# Fitting a minibinder to a loop and its neighbouring helices

The surface covered by the binder was made of a short, histidine-bearing loop and two nearby helical stretches, where prolines and aliphatic side chains lay beside a lysine and a glutamine. It belonged to a dinitrogenase iron-molybdenum cofactor biosynthesis domain-containing protein from the TACK group of archaea. All structures and binding effects here were computed, so however plausible they look, they remain unmeasured predictions.

Target sequence: MEKRLTRIAVATVRDRGLEDIVSPEFGHSRTFTIIDIENGEVKNVEVLENPARNIAHGRGPIIGKSLADKGVEIVFTSGVGPGASAILEQLGVKIVTTKAGQKVEDVLREYKLVKQV

Starting binder, 90 residues: SVENMTPEQREALRKELQSFVKDQMKMGKDLRKKYPKESAKKYYDGMEETLKKMEEILKKPLSIEEAKEALEMYIKANKNLLNILIEISK

Backbone model:
């Protein structure tokens, strides 16, 4: 029995949950798809609208704090600028770079977050 | 990396950072006025000081070394904003 819940976020383009795709950008993604994983199984999927959507600058601190406040441990994204990278590092949120356009569910399998067949 | 930036790329960076400084100076002042929390004072002050130094460096085309310095200040300004957000949310 796996013993703890892991919460991750994927920078995504829509509100399609596991069927969504990785955004080409972190700070300007439309959404973040927040996924709870326990024992190699998805336990919850929540789609968060980008909390910095209405500002031109200072997105990294706002997004980073929002994700950290939700208990996100790992962010999967296609790229992240030096400001946002520094913010996530300070918050103890791990960054994993993945390919834009990749399906969320395929990211979960690629990084062995869900049980293999 | 900064070391490989062309003069044209450094000029684009300069313009983007000028926009960042202008926007963040306003944001910092607005946040301080609305949330004048003593525990955030050092981060408000640090953000303002960093943005003023950036503004000065950005007045002229950036050498490679100045582009590196400006990006370090960009990171520092972002870290101050994060700490402000943390303090005012307590």
């Amino acid at each position: 029995m796996e013993k703890r819940l892991t919460r991750i976020a994927v920078a995504t383009v829509r509100d399609r949950g596991l069927e969504d795709i990785v955004s080409p950008e972190f700070g300007h993604s439309r959404t973040f798809t927040i996924i709870d994983i326990e024992n190699g199984e998805v336990k919850n999927v929540e789609v968060l609208e980008n909390p910095a959507r209405n500002i031109a600058h200072g997105r990294g601190p706002i997004i980073g704090k929002s994700l950290a406040d939700k208990g996100v441990e790992i962010v999967f994204t296609s790229g992240v600028g030096p400001g946002a990278s520094a913010i996530l590092e300070q918050l103890g949120v791990k960054i994993v770079t993945t390919k834009a356009g990749q399906k969320v569910e395929d990211v979960l399998r690629e990084y062995k977050l869900v049980k293999q067949v | 990396s900064v070391e490989n930036m062309t003069p044209e790329q450094r000029e684009a960076l300069r313009k983007e950072l000028q926009s960042f400084v202008k926007d963040q100076m306003k944001m910092g002042k607005d946040l301080r006025k609305k949330y004048p929390k003593e525990s955030a004072k050092k981060y408000y002050d640090g953000m303002e000081e960093t943005l003023k130094k950036m503004e000065e460096i950005l007045k002229k085309p950036l050498s490679i070394e100045e582009a590196k310095e400006a990006l370090e200040m960009y990171i520092k300004a972002n870290k101050n904003l994060l700490n402000i957000l943390i303090e005012i949310s307590k």

The binder made contact through two helices. Helix 1 faced the target's loop, with S19, F20, D23 and Q24 gathered around target H57, and M27 against target I55. Helix 3, from Y74 to S89, ran across the target's helical stretches, including P61, K65, I87 and Q90. Each variant carried substitutions in the binder and was compared with the current lead, the best design up to that point.

## 1. Position 82

Changing L to H at position 82 made the binder far less likely to bind, by the model. In helix 3, L82 had rested against the target's I87, Q90 and L91, and with histidine there the binder could not be placed reliably. A flat, polar ring probably made a poor match for this largely aliphatic patch.

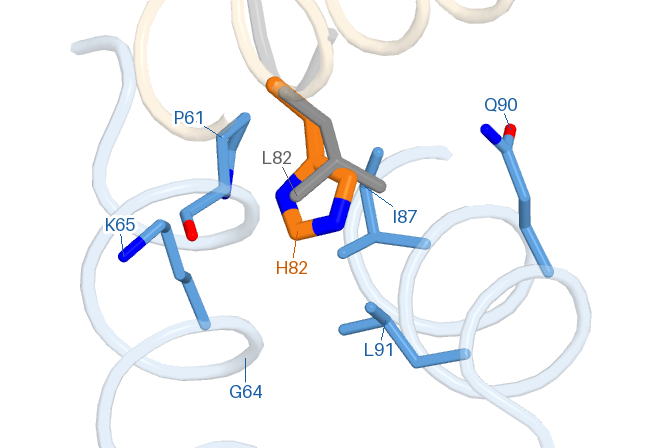
L to H at position 82, overlaid on the earlier pose near target I87, Q90 and L91, with the old side chain gray, the new one orange and target residues blue. Dashes in these pictures mark polar contacts in a single prediction; the text goes by what most predictions agree on, which may be fewer bonds.

## 2. Position 79

With K to G at position 79, the modelled likelihood of binding fell sharply. K79 had only grazed the target's A86, I87 and Q90, yet the variant had no dependable binding geometry. Such light contacts hardly explained the loss. Glycine favors a flexible backbone and may have weakened helix 3.

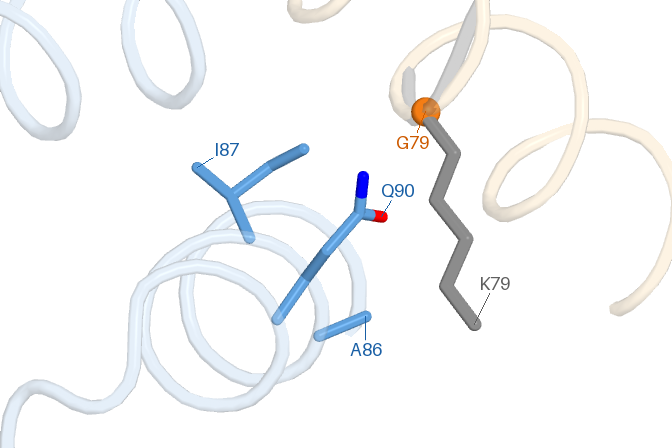
K to G at position 79, overlaid on the earlier pose beside target A86, I87 and Q90.

## 3. Positions 16, 23 and 82

This variant combined E to L at position 16, D to E at position 23 and L to M at position 82, and the model judged it much less likely to bind. Binder E16 had brushed target H57, D23 had leaned on it, and L82 had covered the patch around target I87. No trustworthy complex emerged, and the effects of the three substitutions could not be separated.

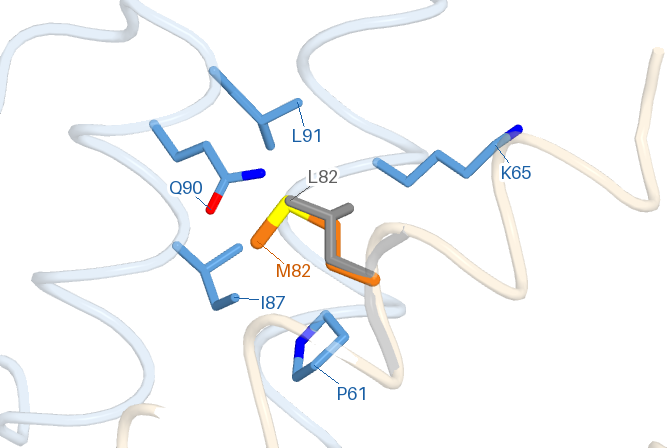
L to M at position 82, superimposed on the earlier pose near target I87, Q90 and L91.

## 4. Positions 81, 85 and 86

Next came L to W at position 81, L to V at position 85 and I to E at position 86, which together left binding far less likely in the model. The original helix 3 residues had formed a hydrophobic strip over the target's G58, P61, I62 and K65. The variant enlarged one, shortened another and charged the third, and its placement became uncertain. Any of these could have contributed.

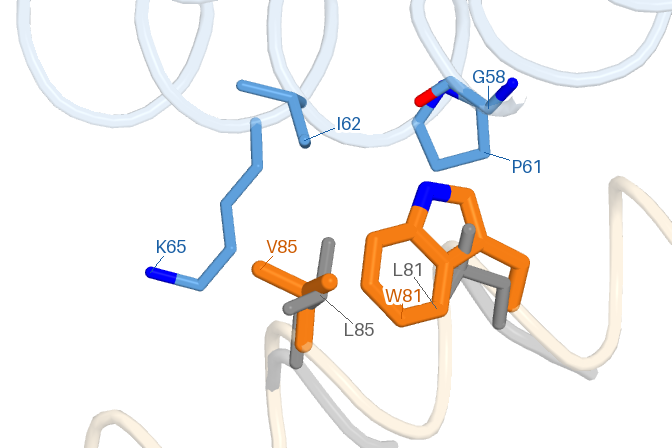
L to W at position 81 and L to V at position 85, overlaid on the earlier pose by target G58, P61, I62 and K65.

## 5. Positions 19, 78 and 81

S to Q at position 19, N to Q at position 78 and L to I at position 81 gave a design predicted to be much less likely to bind. Binder S19 had hydrogen-bonded to target H57, while N78 and L81 had both touched target P61. The model found no convincing arrangement afterwards. Longer polar side chains or isoleucine's branching near the backbone might have disturbed the fit.

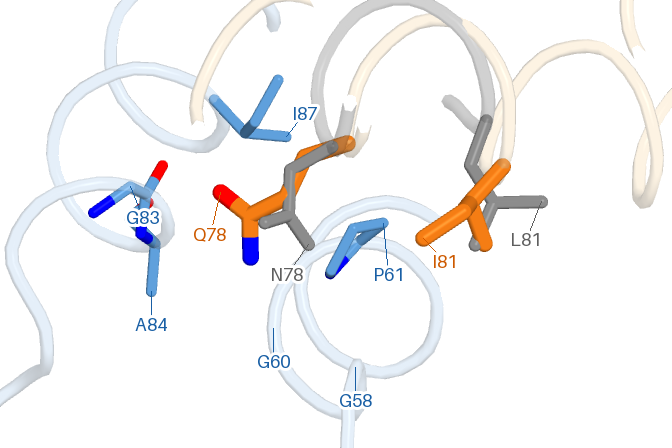
N to Q at position 78 and L to I at position 81, near target G58, P61 and I87.

## 6. Position 81

The single substitution L to F at position 81 made the binder far more likely to bind, by the model. Leucine had met the target's G58 and P61, and phenylalanine kept both while also reaching I62. Glycine leaves the backbone exposed and proline offers a nonpolar ring, so a broad aromatic face plausibly covered this spot better. The variant became the current lead.

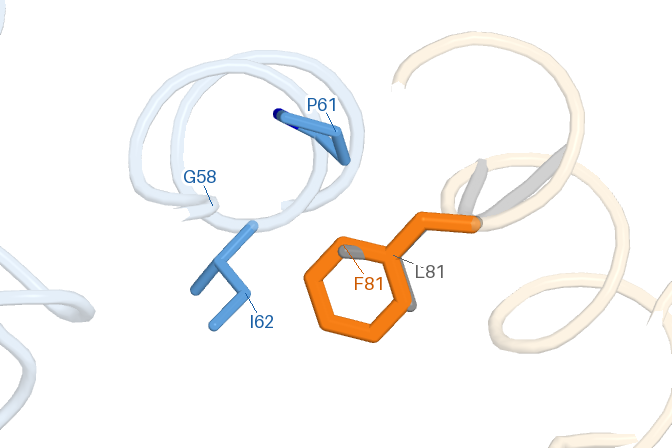
L to F at position 81, with target G58, P61 and I62.

## 7. Position 24

Q to M at position 24 raised the predicted likelihood of binding again. In helix 1, glutamine had lain against target H57 and hydrogen-bonded to its backbone. Methionine gave up that bond but touched both H57 and G58, suggesting that flexible nonpolar coverage was worth more here. M24 joined F81 in the current lead.

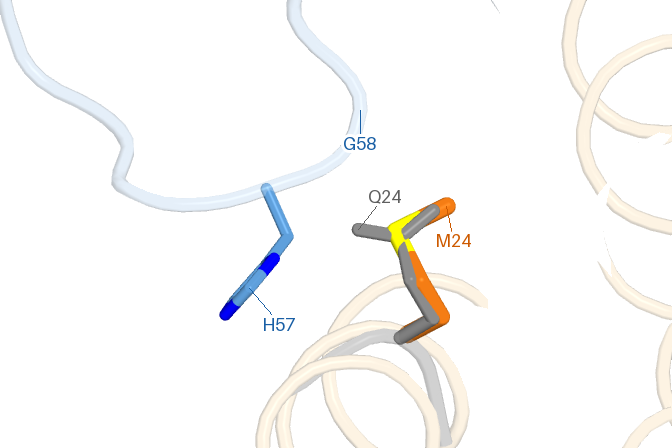
Q to M at position 24, next to target H57 and G58.

## 8. Position 79

After K to I at position 79, the model found binding about as likely as before. Isoleucine skimmed the target's I87 and Q90, losing lysine's faint contact with A86. The positive charge thus seemed dispensable, which fitted the idea that glycine had hurt through flexibility or the lack of a side chain. The current lead kept K79.

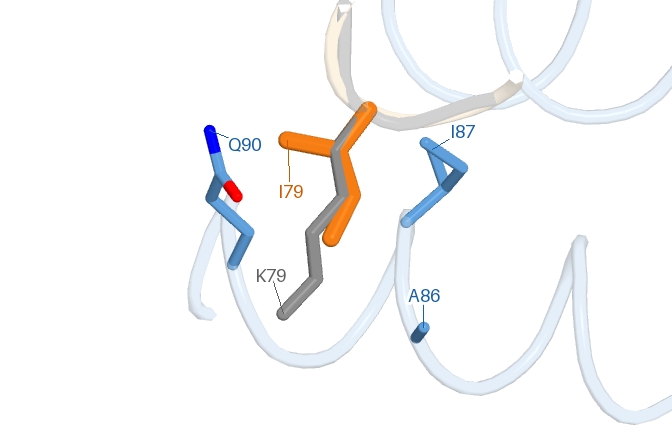
K to I at position 79, alongside target A86, I87 and Q90.

## 9. Position 23

A variant with D to L at position 23 came out far less likely to bind in the prediction. Aspartate had sat against target H57, whereas the leucine variant could not be docked with any certainty. Histidine has polar ring nitrogens, and this side of it may have preferred a small carboxylate to a hydrocarbon.

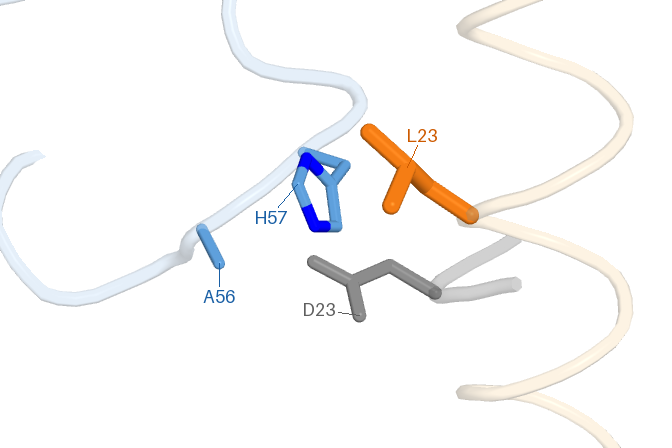
D to L at position 23, near target A56 and H57.

## 10. Position 16

Substituting E to D at position 16 left the modelled chance of binding essentially unchanged. Both acidic side chains made only glancing contact with target H57, so length appeared to matter little at this edge of helix 1. E16 stayed.

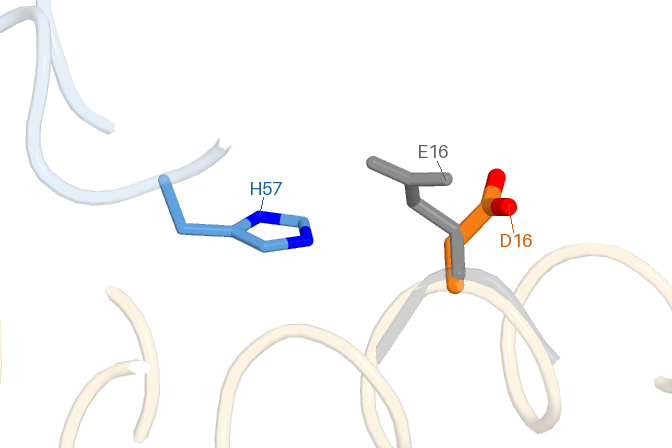
E to D at position 16, with target H57.

## 11. Positions 79, 82 and 83

K to L at position 79, L to Y at position 82 and N to S at position 83 were made together, and the model rated binding much less likely. All three original residues had approached target Q90, with N83 hydrogen-bonding to it. The variant had no well-defined position on the target. Serine might have been too short for that bond, or tyrosine too bulky, but the combination could not distinguish them.

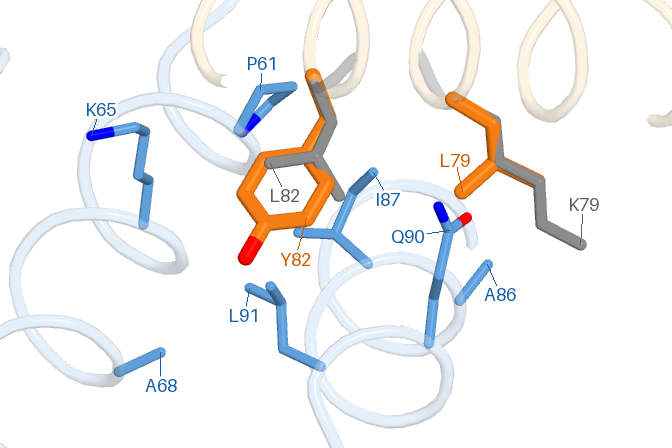
L to Y at position 82 and K to L at position 79, overlaid on the earlier pose near target A86, I87, Q90 and L91.

## 12. Position 82

On its own, L to Y at position 82 also left the binder far less likely to bind, by the model. Leucine's fit against target I87, Q90 and L91 again gave way to an unreliable complex, so tyrosine could have sufficed for the preceding result. Like histidine, it put a rigid ring with a polar group where a compact aliphatic side chain had been.

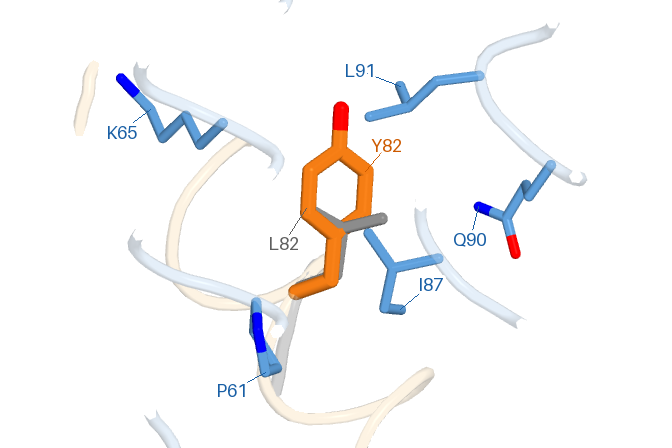
L to Y at position 82, near target I87, Q90 and L91.

## 13. Position 20

With L taking the place of F, the F to L substitution at position 20 steeply lowered the computed likelihood of binding. Leucine still touched target H57, but binder M24 lost its contacts with target H57 and G58. The aromatic ring may have helped hold the loop and helix 1 in register, benefiting its neighbour a turn away.

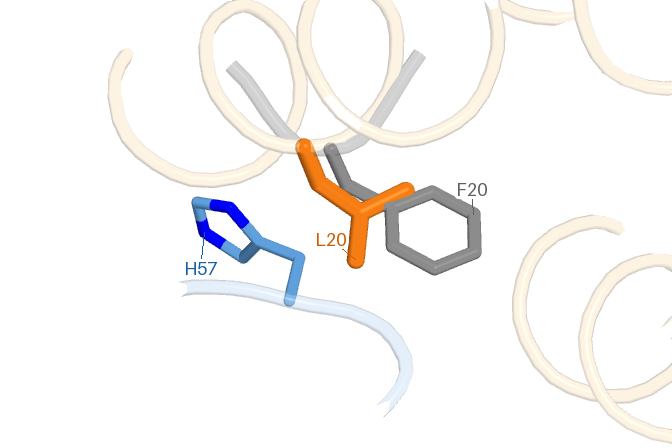
F to L at position 20, against target H57.

## 14. Position 74

Y to F at position 74 produced a variant that the model considered far less likely to bind. Tyrosine in helix 3 had rested on target G83, while phenylalanine made no consistent contact, and binder S19 also lost its hydrogen bond to target H57. Removing just a hydroxyl apparently shifted how the whole binder sat, although the contacts did not reveal why.

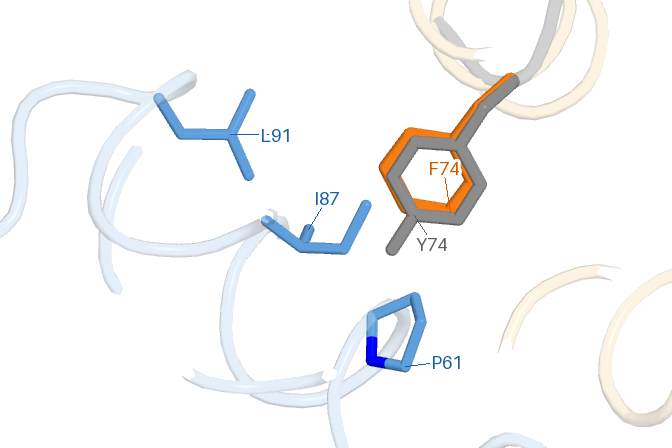
Y to F at position 74, with the earlier binder overlaid on the new pose and target P61, I87 and L91 drawn.

## 15. Position 23

For D to Q at position 23, the prediction was a lower likelihood of binding, though the drop was milder than with leucine. Glutamine still lay against target H57, so the contacts alone did not explain the decline. Polarity may have preserved part of the fit, with aspartate's charge or shorter reach supplying the rest.

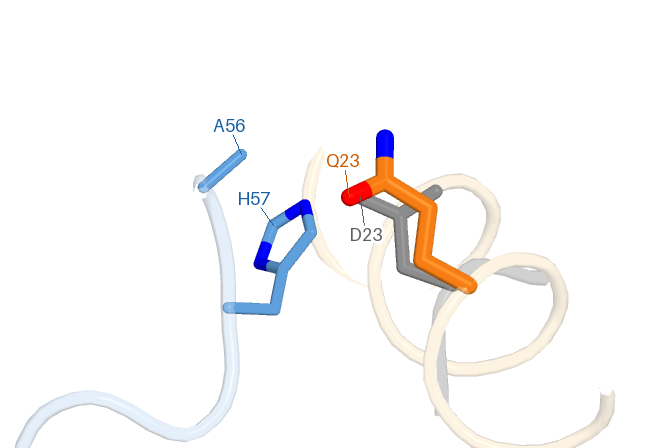
D to Q at position 23, beside target A56 and H57.

## 16. Positions 71, 74 and 82

Combining L to S at position 71, Y to T at position 74 and L to W at position 82 made binding much less likely, by the model. Binder L71 had no lasting target contact, but Y74 had met target G83 and L82 the patch around target I87. The model could not settle on a complex. Positions 74 and 82 had each been sensitive alone, making both reasonable suspects.

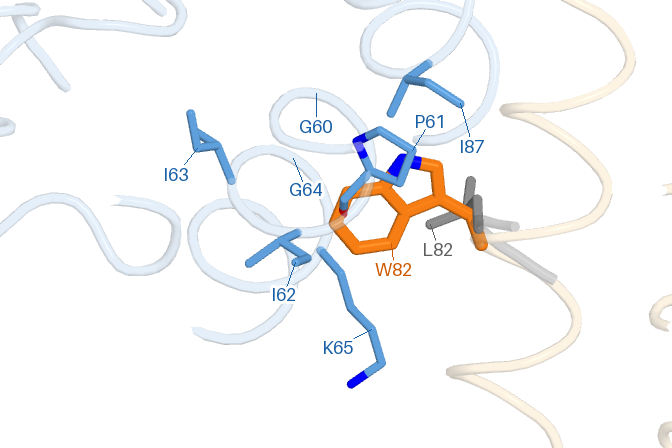
L to W at position 82, superimposed on the earlier pose near target P61, K65 and I87.

## 17. Positions 25, 78 and 89

M to Q at position 25, N to D at position 78 and S to D at position 89 yielded a design more likely to bind, according to the model. Position 25 stayed clear of the target, and D78 kept asparagine's contacts with target P61 and I87. Where S89 had hydrogen-bonded to target K65, D89 nestled against it and formed a salt bridge, despite the like charge of target D69 nearby.

That salt bridge was an appealing explanation, but no variant tested it separately. All three substitutions entered the current lead.

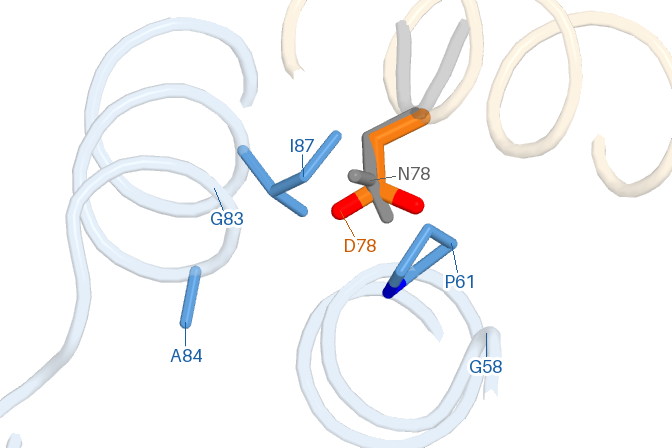
N to D at position 78, near target P61, G83, A84 and I87.

## 18. Position 81

F to W at position 81 made no clear difference to the predicted likelihood of binding. Tryptophan kept target G58 and P61 and hydrogen-bonded to the G58 backbone, but lost I62. Elsewhere, binder E16 and D23 gained hydrogen bonds to target H57 as S19 lost its own, while binder L82 gained target P61 and L85 lost target K65.

These exchanges seemed to cancel, and F81 was retained. Tryptophan's tolerance here also cast suspicion on the substitutions at 85 and 86 in variant 4, although the background differed.

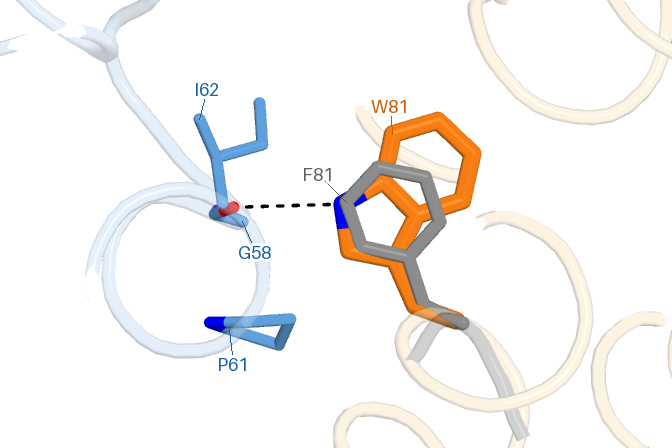
F to W at position 81, with target G58, P61 and I62.

## 19. Position 27

With M to I at position 27, the binder was about as likely to bind as the current lead, by the model. Methionine had reached target I55, whereas isoleucine merely brushed H57. The I55 contact therefore seemed to contribute little, and M27 remained.

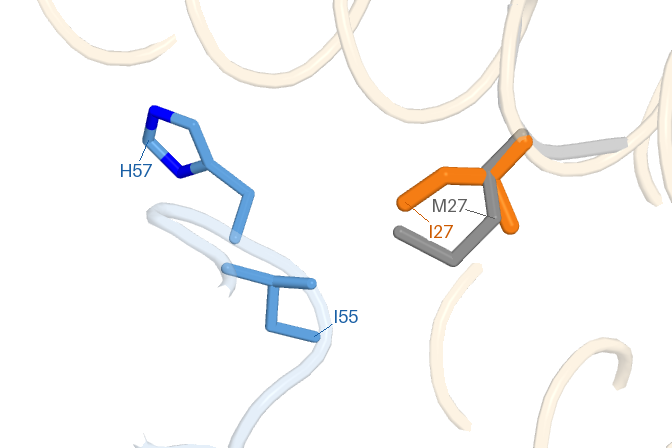
M to I at position 27, near target I55 and H57.

## What the predictions favored

The best design was variant 17, carrying M24, Q25, D78, F81 and D89. The model placed it confidently and found it far more likely to bind than the starting binder.

Final binder: SVENMTPEQREALRKELQSFVKDMQKMGKDLRKKYPKESAKKYYDGMEETLKKMEEILKKPLSIEEAKEALEMYIKADKNFLNILIEIDK

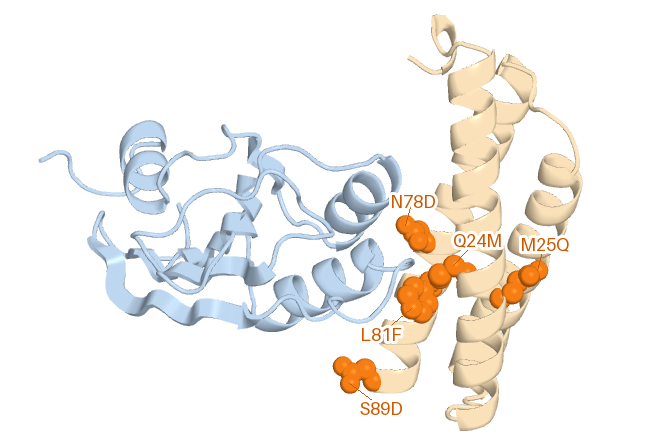
The whole final complex, with the target pale blue, the binder pale orange and side chains that differ from the start as orange spheres.

At the target's H57 loop, the predictions favored mixed chemistry from helix 1: aromatic F20, short acidic D23 and flexible nonpolar M24, with S19 providing a hydrogen bond. Binder positions 16 and 27 accepted conservative changes.

Along helix 3, they favored an aromatic ring at 81 over target G58 and P61, leucine at 82 against target I87, Q90 and L91, and tyrosine at 74 by target G83. Binder L85 and I86 covered the area around target K65, and N83 bonded to target Q90, although none was tested alone. An aspartate at 89 facing target K65 was favored only as part of a combination.

The binder substitutions to avoid, by the model, were polar rings at 82, glycine at 79, leucine at 20, leucine or glutamine at 23, and loss of the hydroxyl at 74. Added bulk was predicted to help at 81 and to hurt right next door at 82, so each side chain had to suit its own small patch of the target.